# Shaping a minibinder against a VOC domain protein

The site on this VOC domain-containing protein from Pseudomonadota posed a mixed chemical problem. Its strands presented aromatic rings alongside polar and charged groups, so a binder had to cover greasy surface without leaving those groups stranded.

Target sequence: MFSHVTLGTNDWAAVKSFWAAVMEALSIPVMFEYDGGIAYGEATGPKLFIGPPFDGQPATNGNGTHVAFIADSRAKVDAFYAAAMANGGSDEGPPGPRPHYHKNYYGAYVRDPDGNKLQAVCHRAEG

Starting 80-residue minibinder: RHLSRSQKRQIANFFGKMYRVLREQKIKEGREKGVYSAEFEKAVDKEVAEEVLQEFQGTSREHPGIPMSLAELLAQLRSQ

Modelled complex:
């Protein structure tokens, strides 16, 4: 579905530890780091880039926008949230079931230090 | 903007891995479809190399923090 998603940062050095911790929690591999940013993903499939905007203007978040990462377990959703809180992120919804979406929906919402809204979600049935 | 030597190597390593993964997938698909041959394999090698180089050029041009040329990529890959 997606080729890639790009999120803006105004200071990669300041947010590097946040991203390292949350992506490790989700077991999402680093592709490579570059000047002012990083790329995440497998050799094939969708990628995530975090870096300076193409036009050189300050990065913004886009009200109403967030990116949701697939987590293959509820434990990884919990770890994602804990990693975010420990590394300069902010709370947008603690880990837990969201049964109004569907019976297996388990998610957590955070913001990175640039204000980008992120979710980790597990759709898998328990046990 | 400029890349360290280590960053250039890491980028080259990723696109080299992309080549190997895409090649293996296309060869596997060809065997499953009963169209595998030595000629098919050589065509896959050429097609995947072109796709990976195009993907690299698009990535480098789209992201201002990746000022790396095709020549630099090829030099890194040769040193591996």
């Amino acid at each position: 579905m997606f080729s890639h998603v790009t999120l803006g940062t105004n200071d990669w050095a300041a947010v590097k530890s946040f991203w390292a911790a949350v992506m490790e929690a989700l077991s999402i591999p680093v592709m490579f780091e570059y000047d002012g940013g990083i790329a995440y993903g497998e050799a094939t499939g969708p990628k995530l880039f975090i870096g300076p905007p193409f036009d050189g203007q300050p990065a913004t978040n886009g009200n109403g926008t967030h990116v949701a990462f697939i987590a293959d377990s509820r434990a990884k959703v919990d770890a994602f949230y804990a990693a975010a809180m420990a590394n300069g992120g902010s709370d947008e919804g603690p880990p837990g079931p969201r049964p109004h979406y569907h019976k297996n929906y388990y998610g957590a919402y955070v913001r990175d230090p640039d204000g980008n809204k992120l979710q980790a979600v597990c759709h898998r049935a328990e046990g | 903007r400029h890349l360290s030597r280590s960053q250039k190597r890491q980028i080259a390593n990723f696109f080299g891995k992309m080549y190997r993964v895409l090649r293996e997938q296309k060869i596997k698909e060809g065997r499953e479809k009963g169209v595998y041959s030595a000629e098919f394999e050589k065509a896959v090698d050429k097609e995947v190399a072109e796709e990976v180089l195009q993907e690299f050029q698009g990535t480098s041009r789209e992201h201002p923090g990746i000022p790396m040329s095709l020549a630099e990529l090829l030099a890194q890959l040769r040193s591996q």

All structures and binding effects here were computed, as a structure prediction model's judgement of the interface, and none was measured. Each candidate was built on the best design so far, the incumbent, and compared with it.

## Helix 1, the N-terminus and the H4 contact

F14I/R61N was predicted to bind far worse. Binder F14, in helix 1, had lain against target M31, F32, E42, A43 and K47, whereas R61 in helix 2 only grazed target F54. Losing the broad ring was the likelier cause, but the changes came together and the new complex could not be placed reliably.

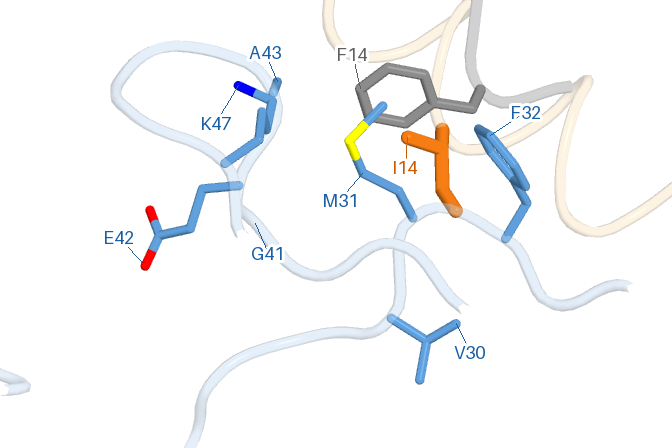
F14I near target M31, F32, E42, A43 and K47, with the old side chain gray, the new one orange and target residues blue. The close-ups each come from a single predicted structure, whose polar contacts are dashed; the description keeps to bonds found in a majority of the models.

With R1Y, the modelled interaction got weaker. The binder's N-terminal arginine had rested on target D35 and P52, forming a salt bridge with D35. Tyrosine could not supply that charge, a possible explanation, though its own position was uncertain.

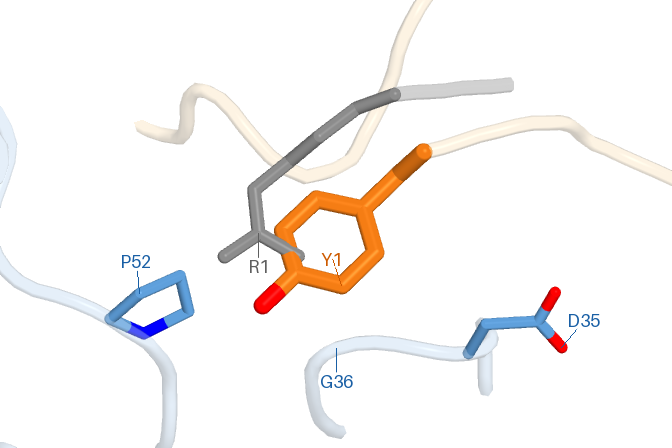
R1Y beside target D35, G36 and P52.

L3Y/E62M made the predicted binding much weaker. Binder L3, in the N-terminal loop, had leaned on target Y34, and E62 in helix 2 had hydrogen-bonded to target H4. One change added bulk and the other removed a carboxylate, but no trustworthy arrangement emerged to separate their effects.

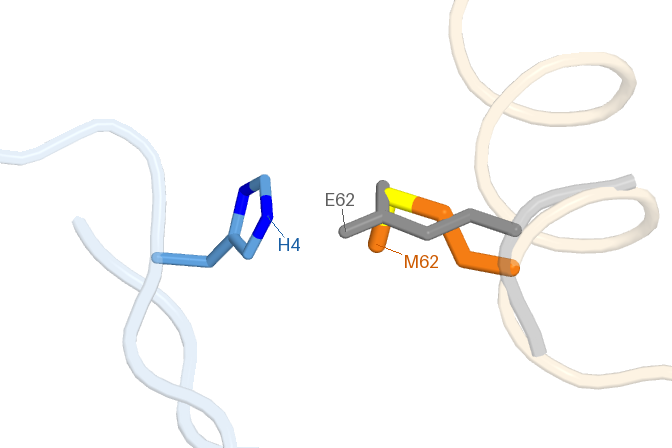
E62M next to target H4.

E62I alone was also predicted to bind far worse. Isoleucine could not hydrogen-bond to target H4, which suggested that the glutamate's polar end mattered, although the binding geometry was again unresolved.

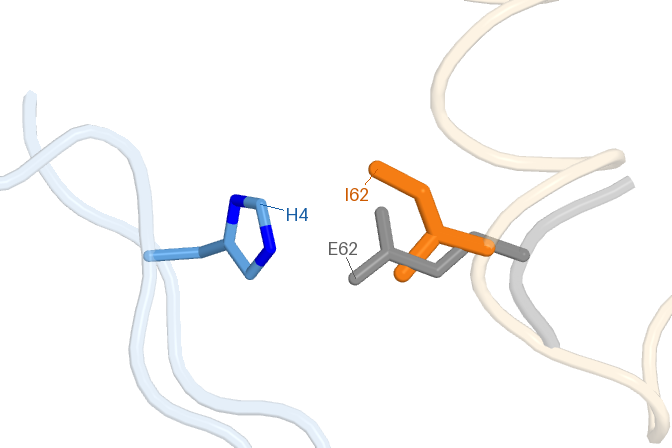
E62I next to target H4.

## Along the helices

Q10N/T59I left the modelled interaction about the same. Binder Q10, in helix 1, had touched target F32 and hydrogen-bonded to the E33 backbone, while the shorter asparagine merely brushed M31 and F32. In helix 2, isoleucine sat on target F49 as threonine had. Binder H63 gained a hydrogen bond to target Y34, and binder G65 lost its backbone bond to target D35. Gains and losses may have cancelled, and the incumbent stayed.

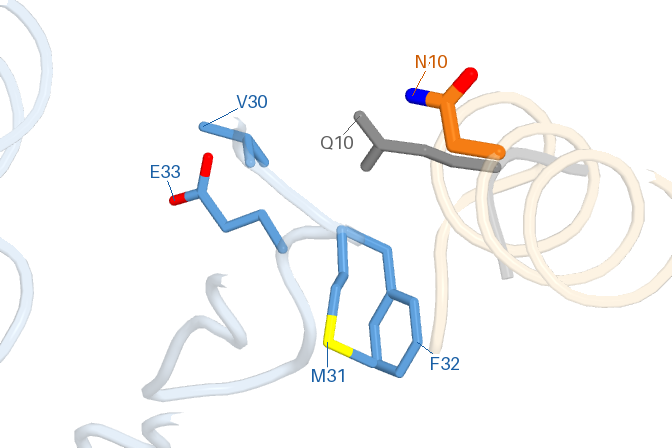
Q10N near target M31, F32 and E33.

Q25R was predicted to bind worse. At this helix 1 position, arginine skimmed target T44 just as glutamine had, and the backbone bond between binder G65 and target D35 disappeared. In this setting the longer side chain apparently gained nothing to offset that loss.

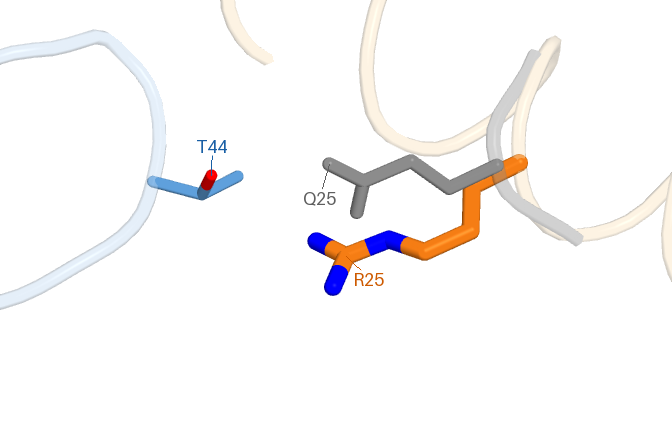
Q25R beside target T44.

For V21I, the modelled interaction became far weaker. Binder V21, in helix 1, had nestled against target A43. An extra methylene may have crowded a close fit, but there was no dependable model of the complex to confirm it.

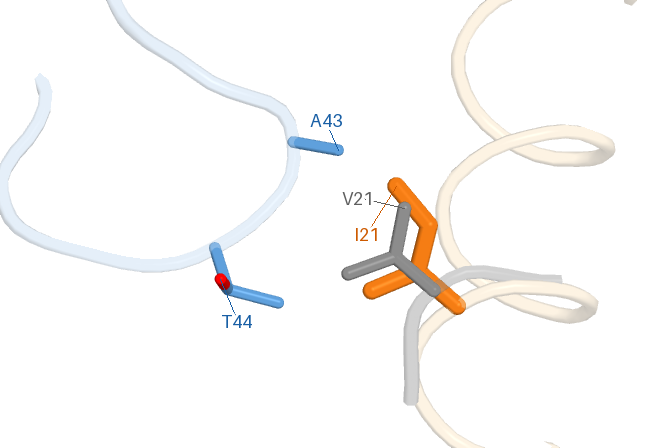
V21I near target A43 and T44.

E24A was predicted to bind better and became the incumbent. Neither side chain at this helix 1 position touched the target consistently, so contacts did not explain the gain. Alanine's preference for helices, or the removal of negative charge facing a target with acidic groups, might have helped.

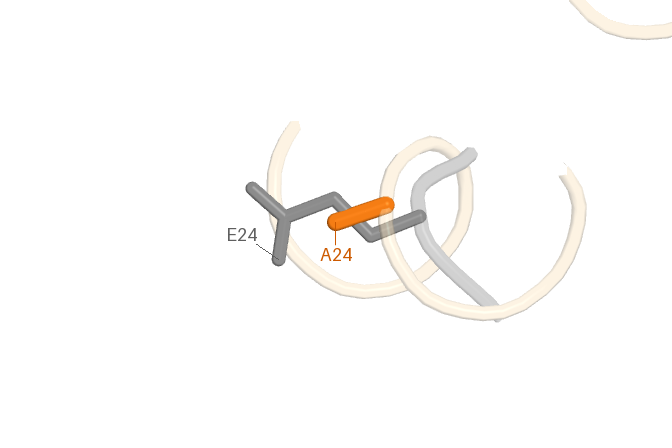
E24A, with no target residue close enough to be drawn.

## The loops around Y34 and D35

Q7K weakened the modelled interaction. Binder Q7, in helix 1, had rested on target Y34. Lysine kept that contact, reached target E33 and formed a salt bridge with D35, while binder H63 gained packing and a hydrogen bond with Y34. However, binder H2 lost its backbone bond to D35, and L3 came off Y34. The new ion pair seemed to come at the expense of the N-terminal loop's seating.

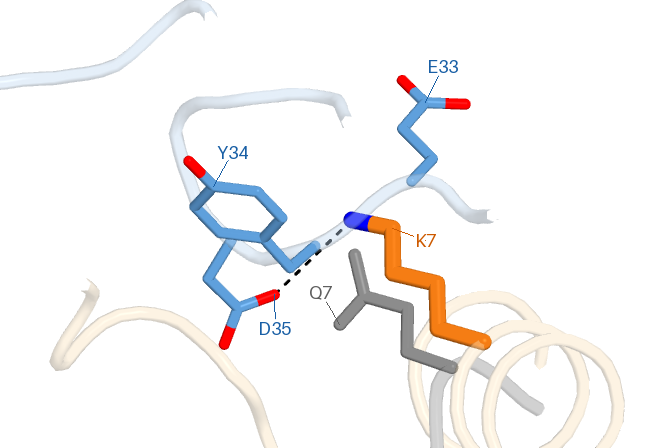
Q7K near target E33, Y34 and D35.

H63Y was predicted to bind better and was carried forward. In the binder loop after helix 2, histidine had lain against target F49. Tyrosine preserved that contact and also reached target T6, touching it and forming a hydrogen bond. A longer aromatic side chain with a hydroxyl tip plausibly suited this pairing of a ring and a small polar neighbour.

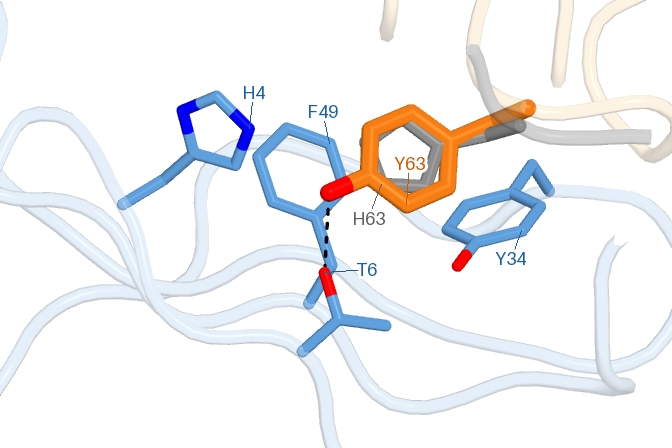
H63Y among target H4, T6, Y34 and F49.

With R1H/Q25R, the modelled interaction got stronger, and both changes joined the incumbent. Binder R1 had by then only a glancing contact with target D35 and P52, whereas histidine sat against D35 and hydrogen-bonded to it. Binder R25 now met target T44 with both packing and a hydrogen bond. Q25R had fared worse alone, but that was before E24A and H63Y, so neither change could be given sole credit.

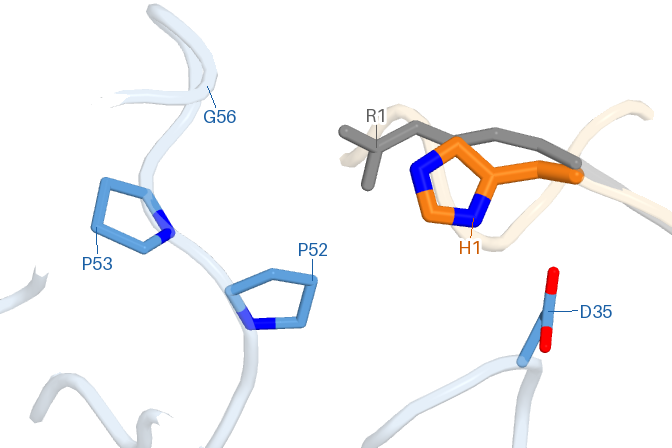
R1H near target D35, P52, P53 and G56.

H1R/H2K was predicted to bind much worse. The restored arginine found no lasting contact where binder H1 had bonded to target D35. Lysine at position 2 only grazed D35, without the backbone hydrogen bond that H2 had made. Positive charge near an aspartate was apparently no substitute for well-placed hydrogen bonds, though the share of each change was unknown.

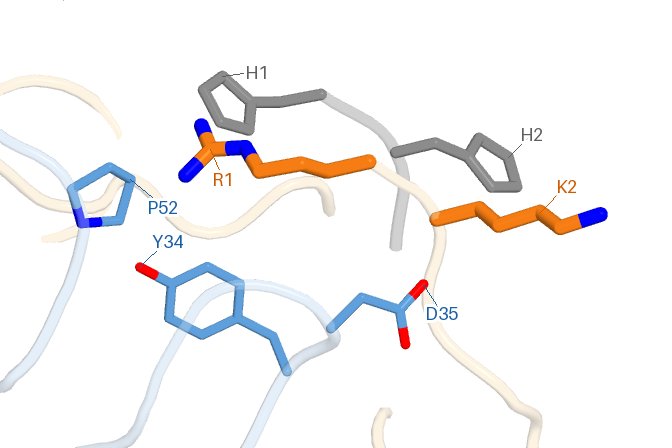
H1R/H2K near target Y34, D35 and P52.

## The aromatic patch and its edges

I66V sharply weakened the modelled interaction. Binder I66, in the loop after helix 2, had spanned target F32 and Y34, but valine reached only Y34. The missing carbon was probably needed to bridge the rings.

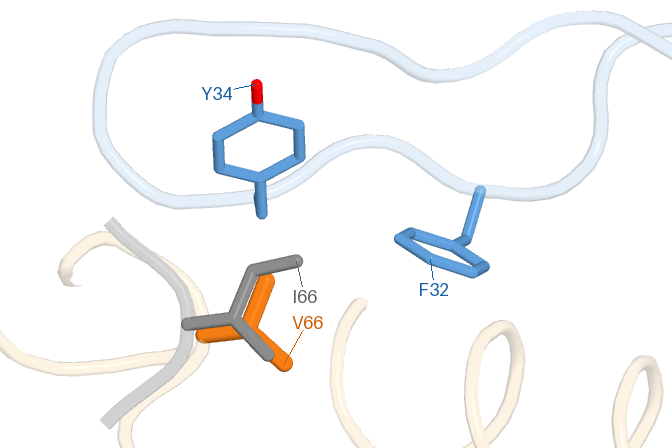
I66V beside target F32 and Y34.

L3I was predicted to bind far worse. Binder L3 had rested on target Y34, while isoleucine made no persistent contact. Binder H1 and H2 also lost their hold on target D35, although binder Q7 picked up target E33. Moving the branch closer to the backbone may have unseated the whole N-terminal loop.

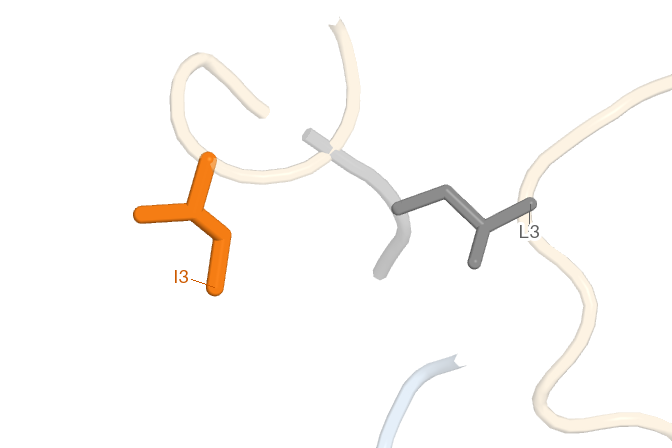
L3I, with the old binder laid onto the new pose and no target residue close enough to be drawn.

After T59L, the modelled interaction was much weaker. Leucine touched target F49 just as binder T59 had, but binder Q7 shifted from target Y34 to E33, and binder L3 gained contact with target D35. These shifts did not clearly explain so large a drop. Isoleucine had been tolerated here alongside Q10N, hinting that this position preferred a β-branched shape.

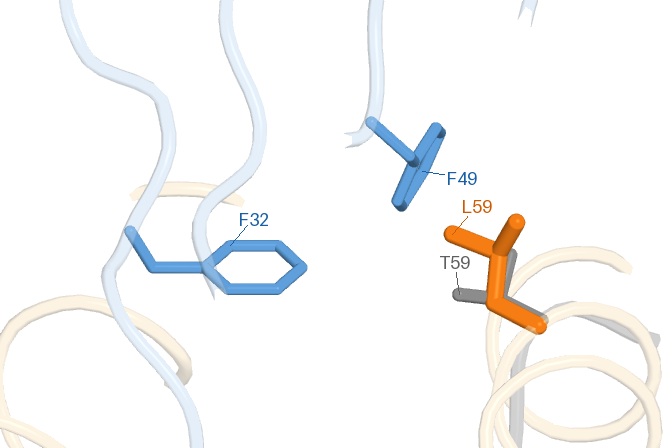
T59L near target F32 and F49.

Q10T/E62R was predicted to bind far worse. Binder Q10 had contacted target F32 and the E33 backbone, and binder E62 had hydrogen-bonded to target H4. Threonine shortened one side chain and arginine reversed the other's charge, leaving no credible bound structure. The other results at position 62 made E62R the stronger suspect, without isolating it.

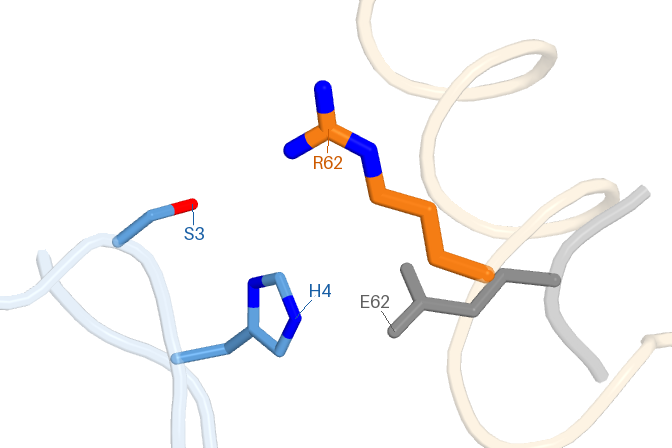
E62R near target S3 and H4.

## The whole interface

The best design carried R1H/E24A/Q25R/H63Y. It was predicted to bind far better than the start, with a confidently modelled interface.

Final sequence: HHLSRSQKRQIANFFGKMYRVLRARKIKEGREKGVYSAEFEKAVDKEVAEEVLQEFQGTSREYPGIPMSLAELLAQLRSQ

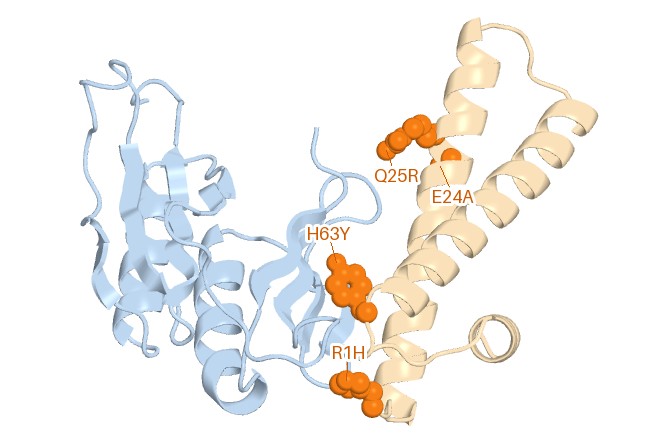
The final complex, with the target pale blue, the binder pale orange and side chains that differ from the start as orange spheres.

The predictions favored close, shape-matched cover of the target's aromatic residues. Binder Q10, I11, F14, F15 and I66 surrounded target F32, while L3, Q7 and I66 met Y34. A broad ring at 14, leucine at 3 and isoleucine at 66 looked worth keeping, as did a compact valine at 21 against target A43 and a β-branched residue at 59 against F49.

Around that core, the predictions favored well-placed hydrogen bonds: binder E62 to target H4, Y63 to T6, and H1 and the backbones of H2 and G65 to D35. Arginine at 25 reached target T44 only in the later setting, and alanine was preferred to glutamate at 24 without any steady contact. The changes to avoid were replacing the glutamate at 62, adding positive charge near target D35 at the cost of the N-terminal loop's fit, and assuming that similar hydrophobic side chains were interchangeable.